An arginine on a loop, met by the antibody's third light-chain CDR, is the landmark of this site on a TrmB family transcriptional regulator from the DPANN group. The binder is an Fv, with heavy (HC) and light (LC) chains. All structures and binding effects here are computed, and none has been tested experimentally.

Target: MSLNPYERAILSVLLNSRRSLTTGEIAERSRISWNTAEKYLKYLMERGWVKRSQWGSRYYWKAIVKHRY

Starting design: VH: QVQLQESGPGLVKPSETLSLTCSVSGASISDDFWIWIRQPAGKGLEWIGRFYKGLGPSYNPSLRSRVTMSVDTSKNQFSLKLTSVTAADTAVYYCARNDPSLPALLTAAYWGQGTLVTVSS VL: DIQMTQSPATLSASVGDRVSITCRASQSIDYALAWYQQKPGKAPKLLIYKADNLASGVPSRFSGSGSGSEFTLTISSLQPDDFAIYYCQQNYDMLSTFGQGTKVEIK

Numbering runs sequentially along each chain, and residues without an HC or LC label belong to the target. At the outset, the HC covers helical residues Pro5, Tyr6 and Arg8, while the LC meets Leu15 through Arg18 and Arg29 through the landmark Arg31. Each step modifies the reference, the best design so far.

The first step examines binding for HC F33Y/Y52K with LC D93F, and the predicted result is a large loss relative to the start. The swaps remove the HC Tyr52 ring from Pro5 and the LC Asp93 carboxylate from Arg31; HC Phe33 has no lasting target contact. The variant finds no reliable placement, and the blame cannot be apportioned.

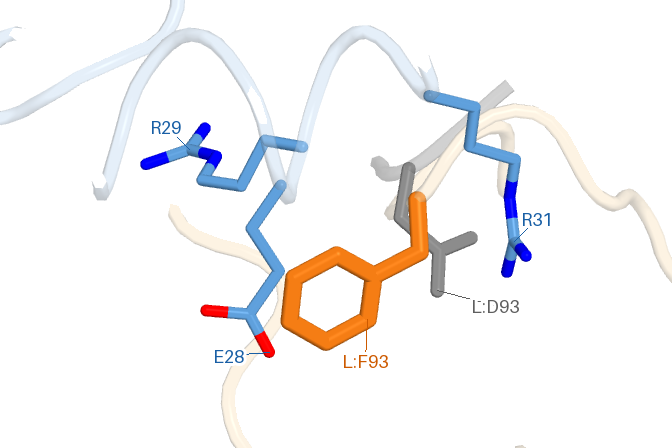
LC D93F is overlaid on the reference pose near Arg29 and Arg31, with the old side chain gray, the new one orange and target residues blue. These views use one predicted model apiece and draw its polar contacts as dashes; a bond that most other predictions lack is treated as absent in the text.

As I read the prediction, HC D32Y/K53P/G56S is a gain for binding. HC Asp32 gives up its salt bridge to Arg8, and none of the new residues touches the target steadily. The antibody shifts, however: LC Met94 leaves Ala9, while HC Leu102 settles against Arg8 and Leu11 and hydrogen-bonds through its backbone to Ser12. The benefit may therefore be indirect. All three swaps enter the reference.

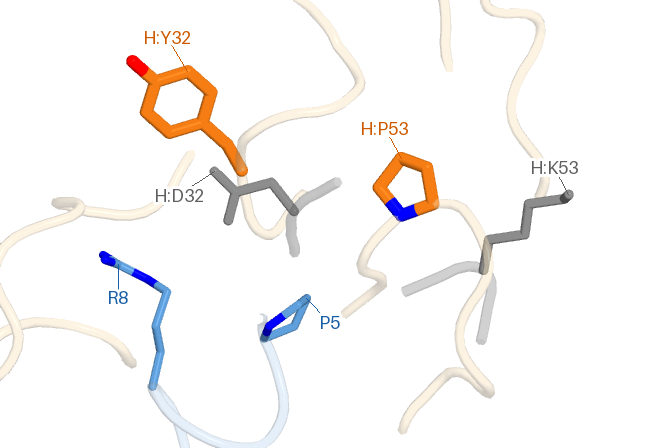
HC D32Y/K53P is shown with Pro5 and Arg8.

HC F33M with LC D30T/M94E seems to diminish predicted affinity sharply. In the reference, LC Asp30 hydrogen-bonds to Ser17 and pairs with Arg18 and Arg29, while LC Met94 lies against Ser30 and Arg31. Threonine cannot form those salt bridges, and glutamate is a poor mimic of methionine. No dependable complex emerges.

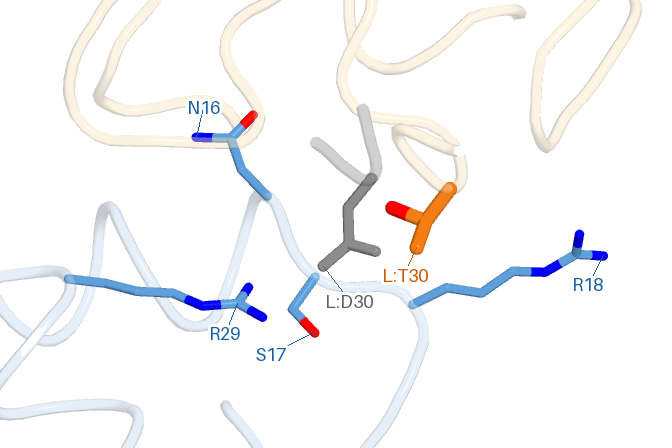
LC D30T is shown with Ser17, Arg18 and Arg29.

Modelled binding after HC Y52W/L105S with LC M94Q is much weaker. HC Leu105 normally rests on Arg8 and Ser12, and serine offers far less nonpolar surface. The other swaps enlarge the ring at Pro5 and bring an amide to Ser30 and Arg31. With the variant's position uncertain, any of them could contribute.

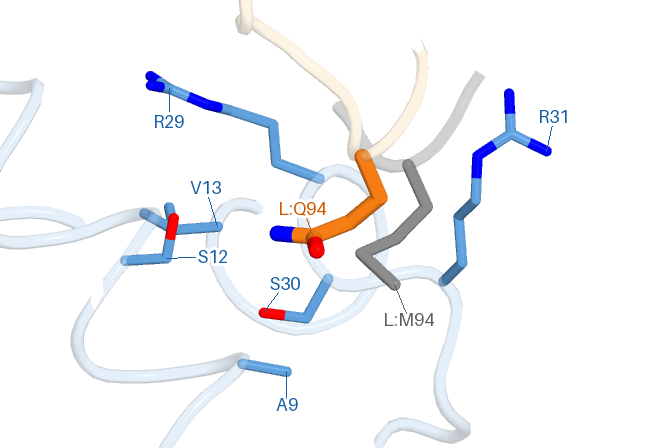
LC M94Q is shown with Arg29, Ser30 and Arg31.

For LC D30G/Y92N, the computed result is a large loss of binding relative to the reference. Both original residues engage Arg29, LC Asp30 by charge and LC Tyr92 by packing. Removing carboxylate and ring together plausibly leaves that arginine poorly held, although no trustworthy pose is available to show it.

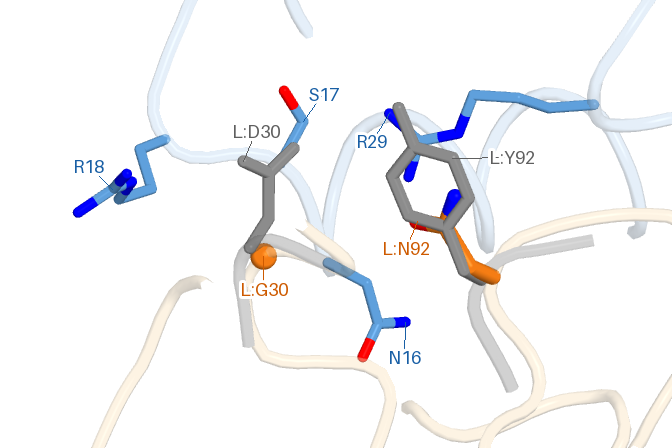
LC D30G/Y92N is overlaid on the reference pose near Arg18 and Arg29.

The way I see it, LC D30N/Y92L is a large predicted loss for binding. These swaps are gentler: asparagine keeps aspartate's shape, and leucine keeps some bulk for Arg29. Yet the complex again fails to settle, suggesting that the charge, the aromatic ring or both matter.

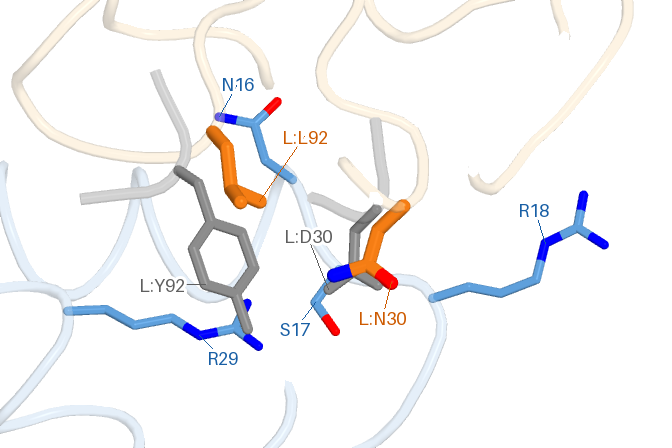
LC D30N/Y92L is shown with Ser17, Arg18 and Arg29.

HC Y52L with LC D93L/L95R appears to reduce modelled affinity greatly. Pro5 loses its aromatic partner, and Arg31 loses both the charge of LC Asp93 and the nonpolar surface of LC Leu95. The incoming arginine may also repel Arg31, though the variant's geometry is unresolved.

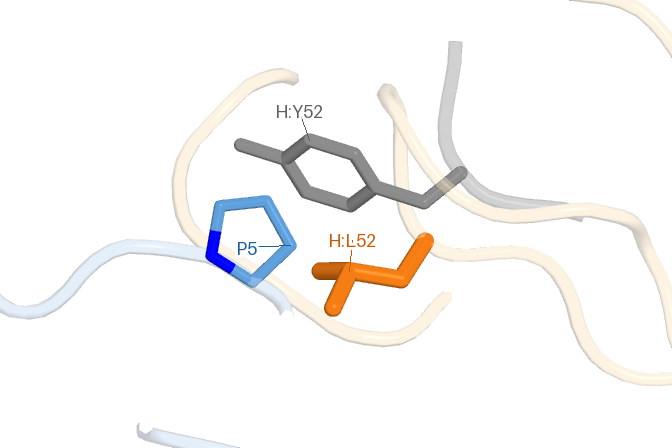
HC Y52L is shown with Pro5.

Binding after HC L55A/L102F is expected to be far weaker. HC Leu55 covers Pro5 and Tyr6, while HC Leu102 nestles among Arg8, Leu11, Leu15 and Tyr69. Alanine may leave a gap at one patch as phenylalanine crowds the other. No convincing arrangement is found.

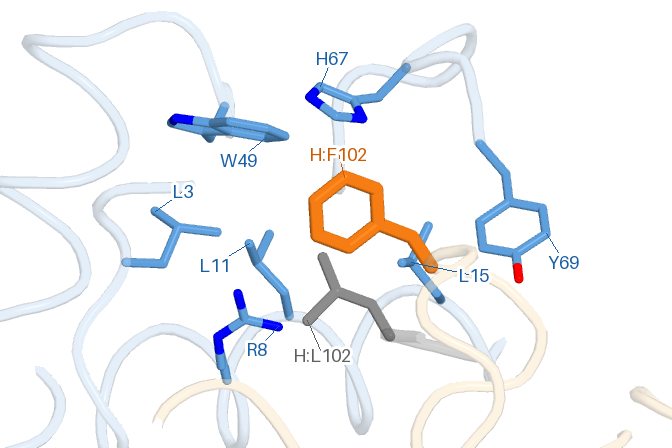
HC L102F is shown with Arg8, Leu11, Leu15 and Tyr69.

The next step examines HC G54I, and the predicted result is a gain in binding over the reference. Glycine makes no steady contact, whereas isoleucine reaches Pro5 and Tyr6, whose rings suit a branched hydrocarbon. That added packing apparently outweighs the contact HC Leu102 loses with Tyr69. The swap is carried forward.

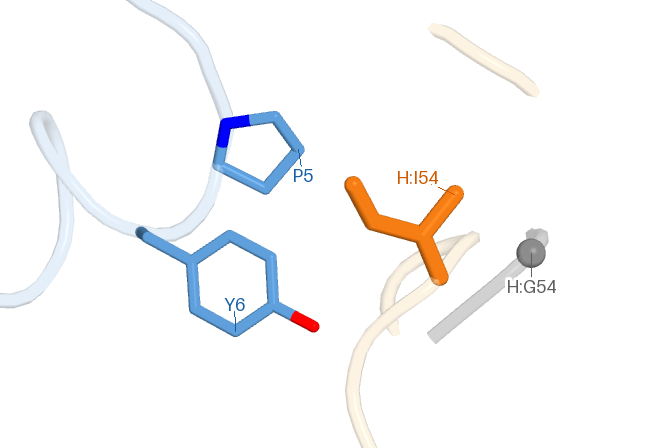
HC G54I is shown with Pro5 and Tyr6.

I read LC A32E/L95E as a large loss for computed binding. LC Ala32 sits against Asn16 and LC Leu95 against Arg31, and with glutamates there the antibody has no well-defined placement. Even on an arginine-rich surface, acids may fit badly where small or nonpolar side chains provide packing.

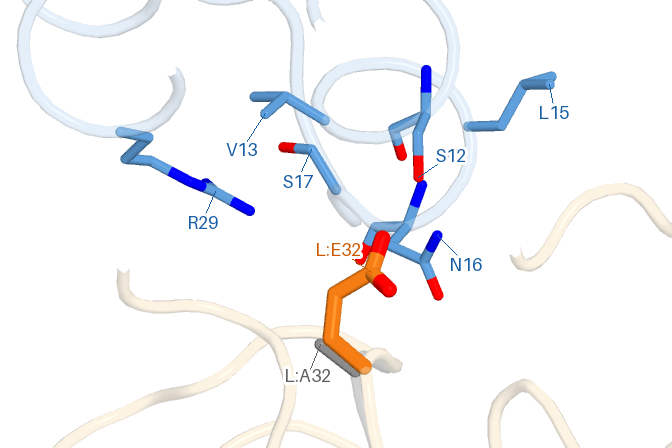
LC A32E is overlaid on the reference pose near Leu15, Asn16 and Ser17.

HC L102Y/P103E seems to cut predicted affinity severely. HC Leu102 and HC Pro103 both lean on Leu15, and their backbones hydrogen-bond to Ser12 and Asn16, respectively. A bulky phenol, a new charge and the loss of proline's rigidity could each disturb this fit; the model is too uncertain to distinguish them.

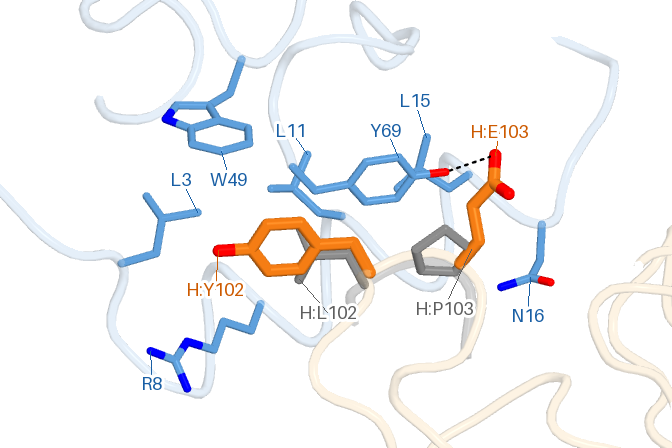
HC L102Y/P103E is shown with Leu11, Leu15 and Asn16.

Predicted binding after HC L102F alone is much weaker. Changing only the leucine that lies among Arg8, Leu11 and Leu15 is enough to leave the complex without a reliable pose. Since phenylalanine is also hydrophobic, size and shape are the likely problem.

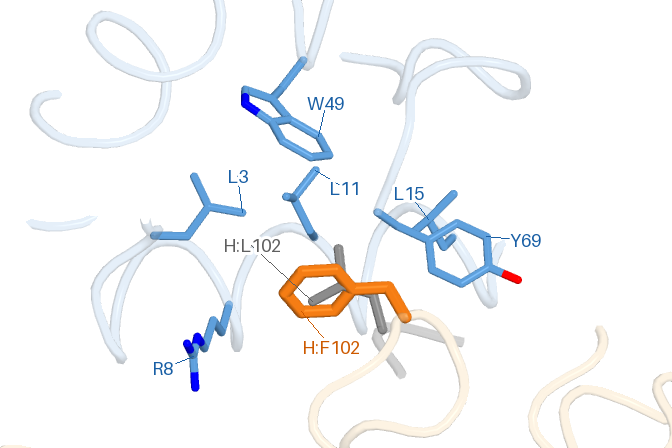
HC L102F is shown with Arg8, Leu11, Leu15 and Trp49.

For HC P53F/L55K with LC D93P, the modelled result is a large loss of binding. The antibody moves, and HC Tyr52, HC Ile54 and the new HC Lys55 all leave the patch formed by Pro5 and Tyr6, the lysine merely grazing Arg8. HC Phe53 finds no steady partner, and LC Pro93 trades packing against Arg29 for a backbone hydrogen bond to Ser12. Fresh HC contacts with Arg8 and Leu15 evidently do not compensate.

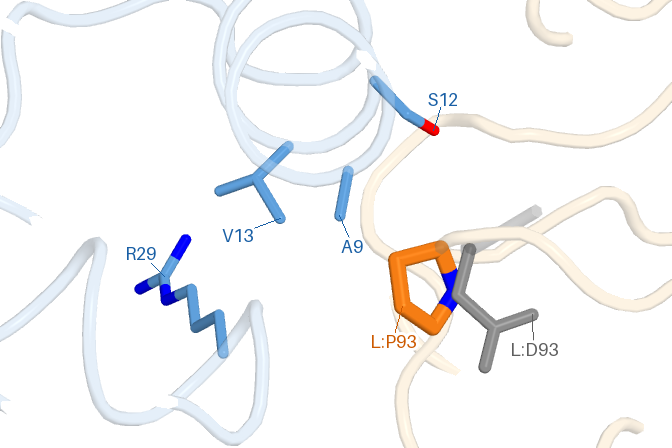
LC D93P is shown near Ser12 and Arg29, with the old binder overlaid on the new pose.

As I see it, LC S28D/Y92F is a predicted gain for binding. LC Asp28 turns serine's hydrogen bond with Arg18 into a salt bridge, and LC Asp30 gains a hydrogen bond to that arginine's backbone. LC Phe92 keeps a ring against Arg29, although this position's backbone hydrogen bond lapses and LC Ala32 eases away from Asn16. Better charge pairing is a plausible cause, but neither swap is tried alone. Both join the reference.

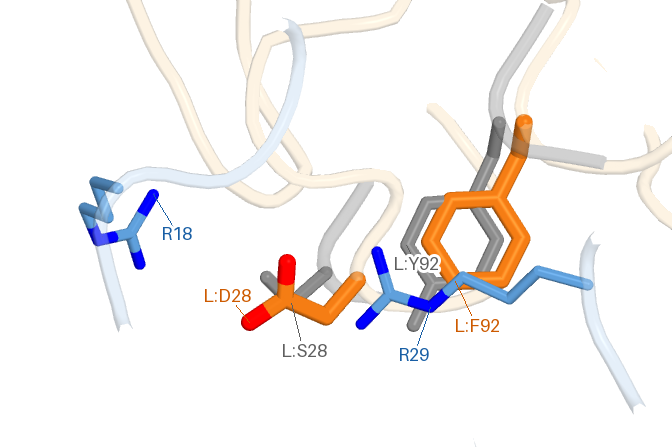
LC S28D/Y92F is shown with Arg18 and Arg29.

HC Y52E/L102I with LC D93W appears to lower computed affinity greatly. HC Glu52 still touches Pro5, and LC Trp93 still meets Arg29, but the salt bridge to Arg31 is gone. HC Ile102 retains neither leucine's packing nor its backbone bond to Ser12, hinting that even side-chain branching matters here, though the accompanying swaps could be responsible.

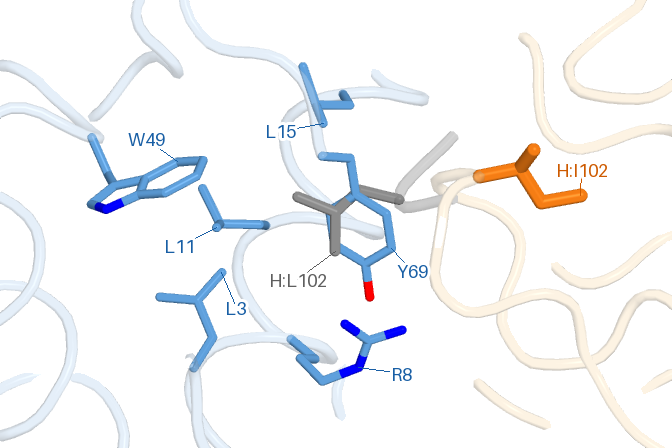
HC L102I is shown with Arg8, Leu11 and Leu15.

Expected binding after LC A32S/M94R is far weaker. LC Ala32 now only brushes Asn16, whereas LC Met94 lies along Ser30 and Arg31 and shares a backbone hydrogen bond with Arg29. Positive charge beside these arginines is a reasonable suspect, but no secure pose confirms it.

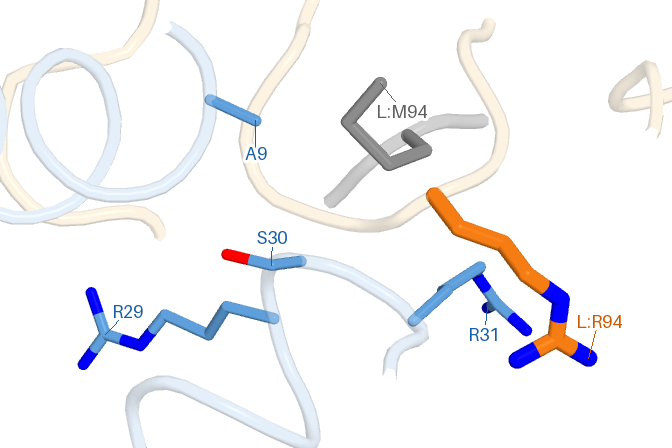
LC M94R is overlaid on the reference pose near Arg29, Ser30 and Arg31.

Binding is examined for LC M94E alone, and the predicted result is a large loss relative to the reference. Without methionine against Ser30 and Arg31, the complex is poorly defined, despite a seemingly complementary charge. Variants bearing glutamine or arginine here also fare badly, so a need for nonpolar packing fits better than any charge preference.

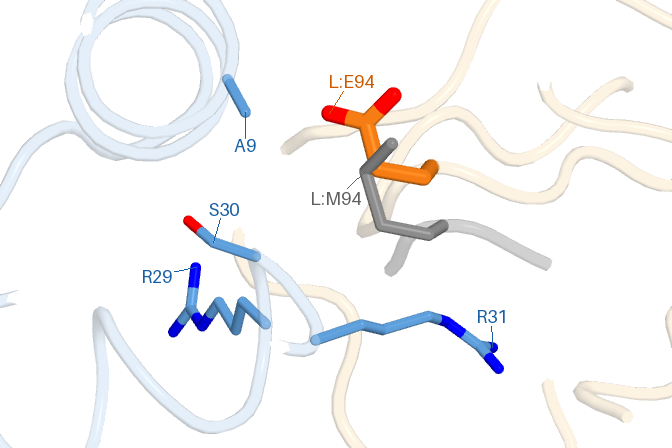
LC M94E is shown with Arg29, Ser30 and Arg31.

The best design combines HC D32Y/K53P/G54I/G56S with LC S28D/Y92F. Its interface is modelled with confidence, and its predicted binding is far better than that of the start.

Final design: VH: QVQLQESGPGLVKPSETLSLTCSVSGASISDYFWIWIRQPAGKGLEWIGRFYPILSPSYNPSLRSRVTMSVDTSKNQFSLKLTSVTAADTAVYYCARNDPSLPALLTAAYWGQGTLVTVSS VL: DIQMTQSPATLSASVGDRVSITCRASQDIDYALAWYQQKPGKAPKLLIYKADNLASGVPSRFSGSGSGSEFTLTISSLQPDDFAIYYCQQNFDMLSTFGQGTKVEIK

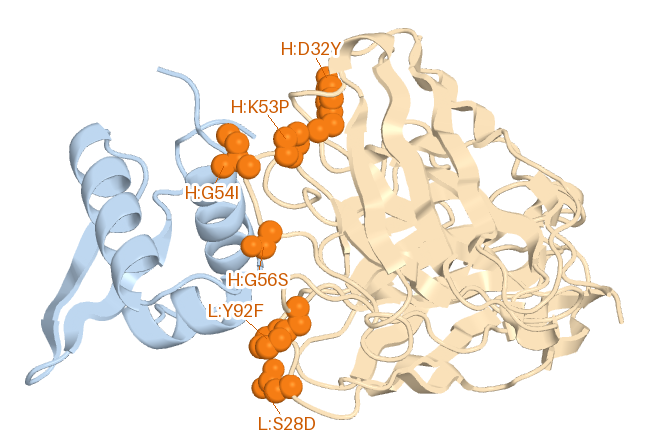
The whole final complex shows the target in pale blue and the binder in pale orange, with side chains that differ from the start as orange spheres.

The predictions favor nonpolar packing from the HC and well-placed acids from the LC. HC Tyr52, HC Ile54 and HC Leu55 cover the Pro5 and Tyr6 patch, while HC Leu102, HC Pro103 and HC Leu105 follow the helix from Arg8 to Asn16. LC Tyr31 and LC Lys50 hydrogen-bond to the target backbone at Asn16 and Leu15. Aspartates at LC positions 28, 30 and 93 answer the charges of Arg18, Arg29 and Arg31, with LC Phe92, LC Met94 and LC Leu95 supplying nonpolar surface alongside.

The clearest things to avoid are phenylalanine at HC position 102 and glutamate at LC position 94. On the less direct evidence of combined swaps, the predictions also disfavor removing the LC acids or putting charges into the packing positions.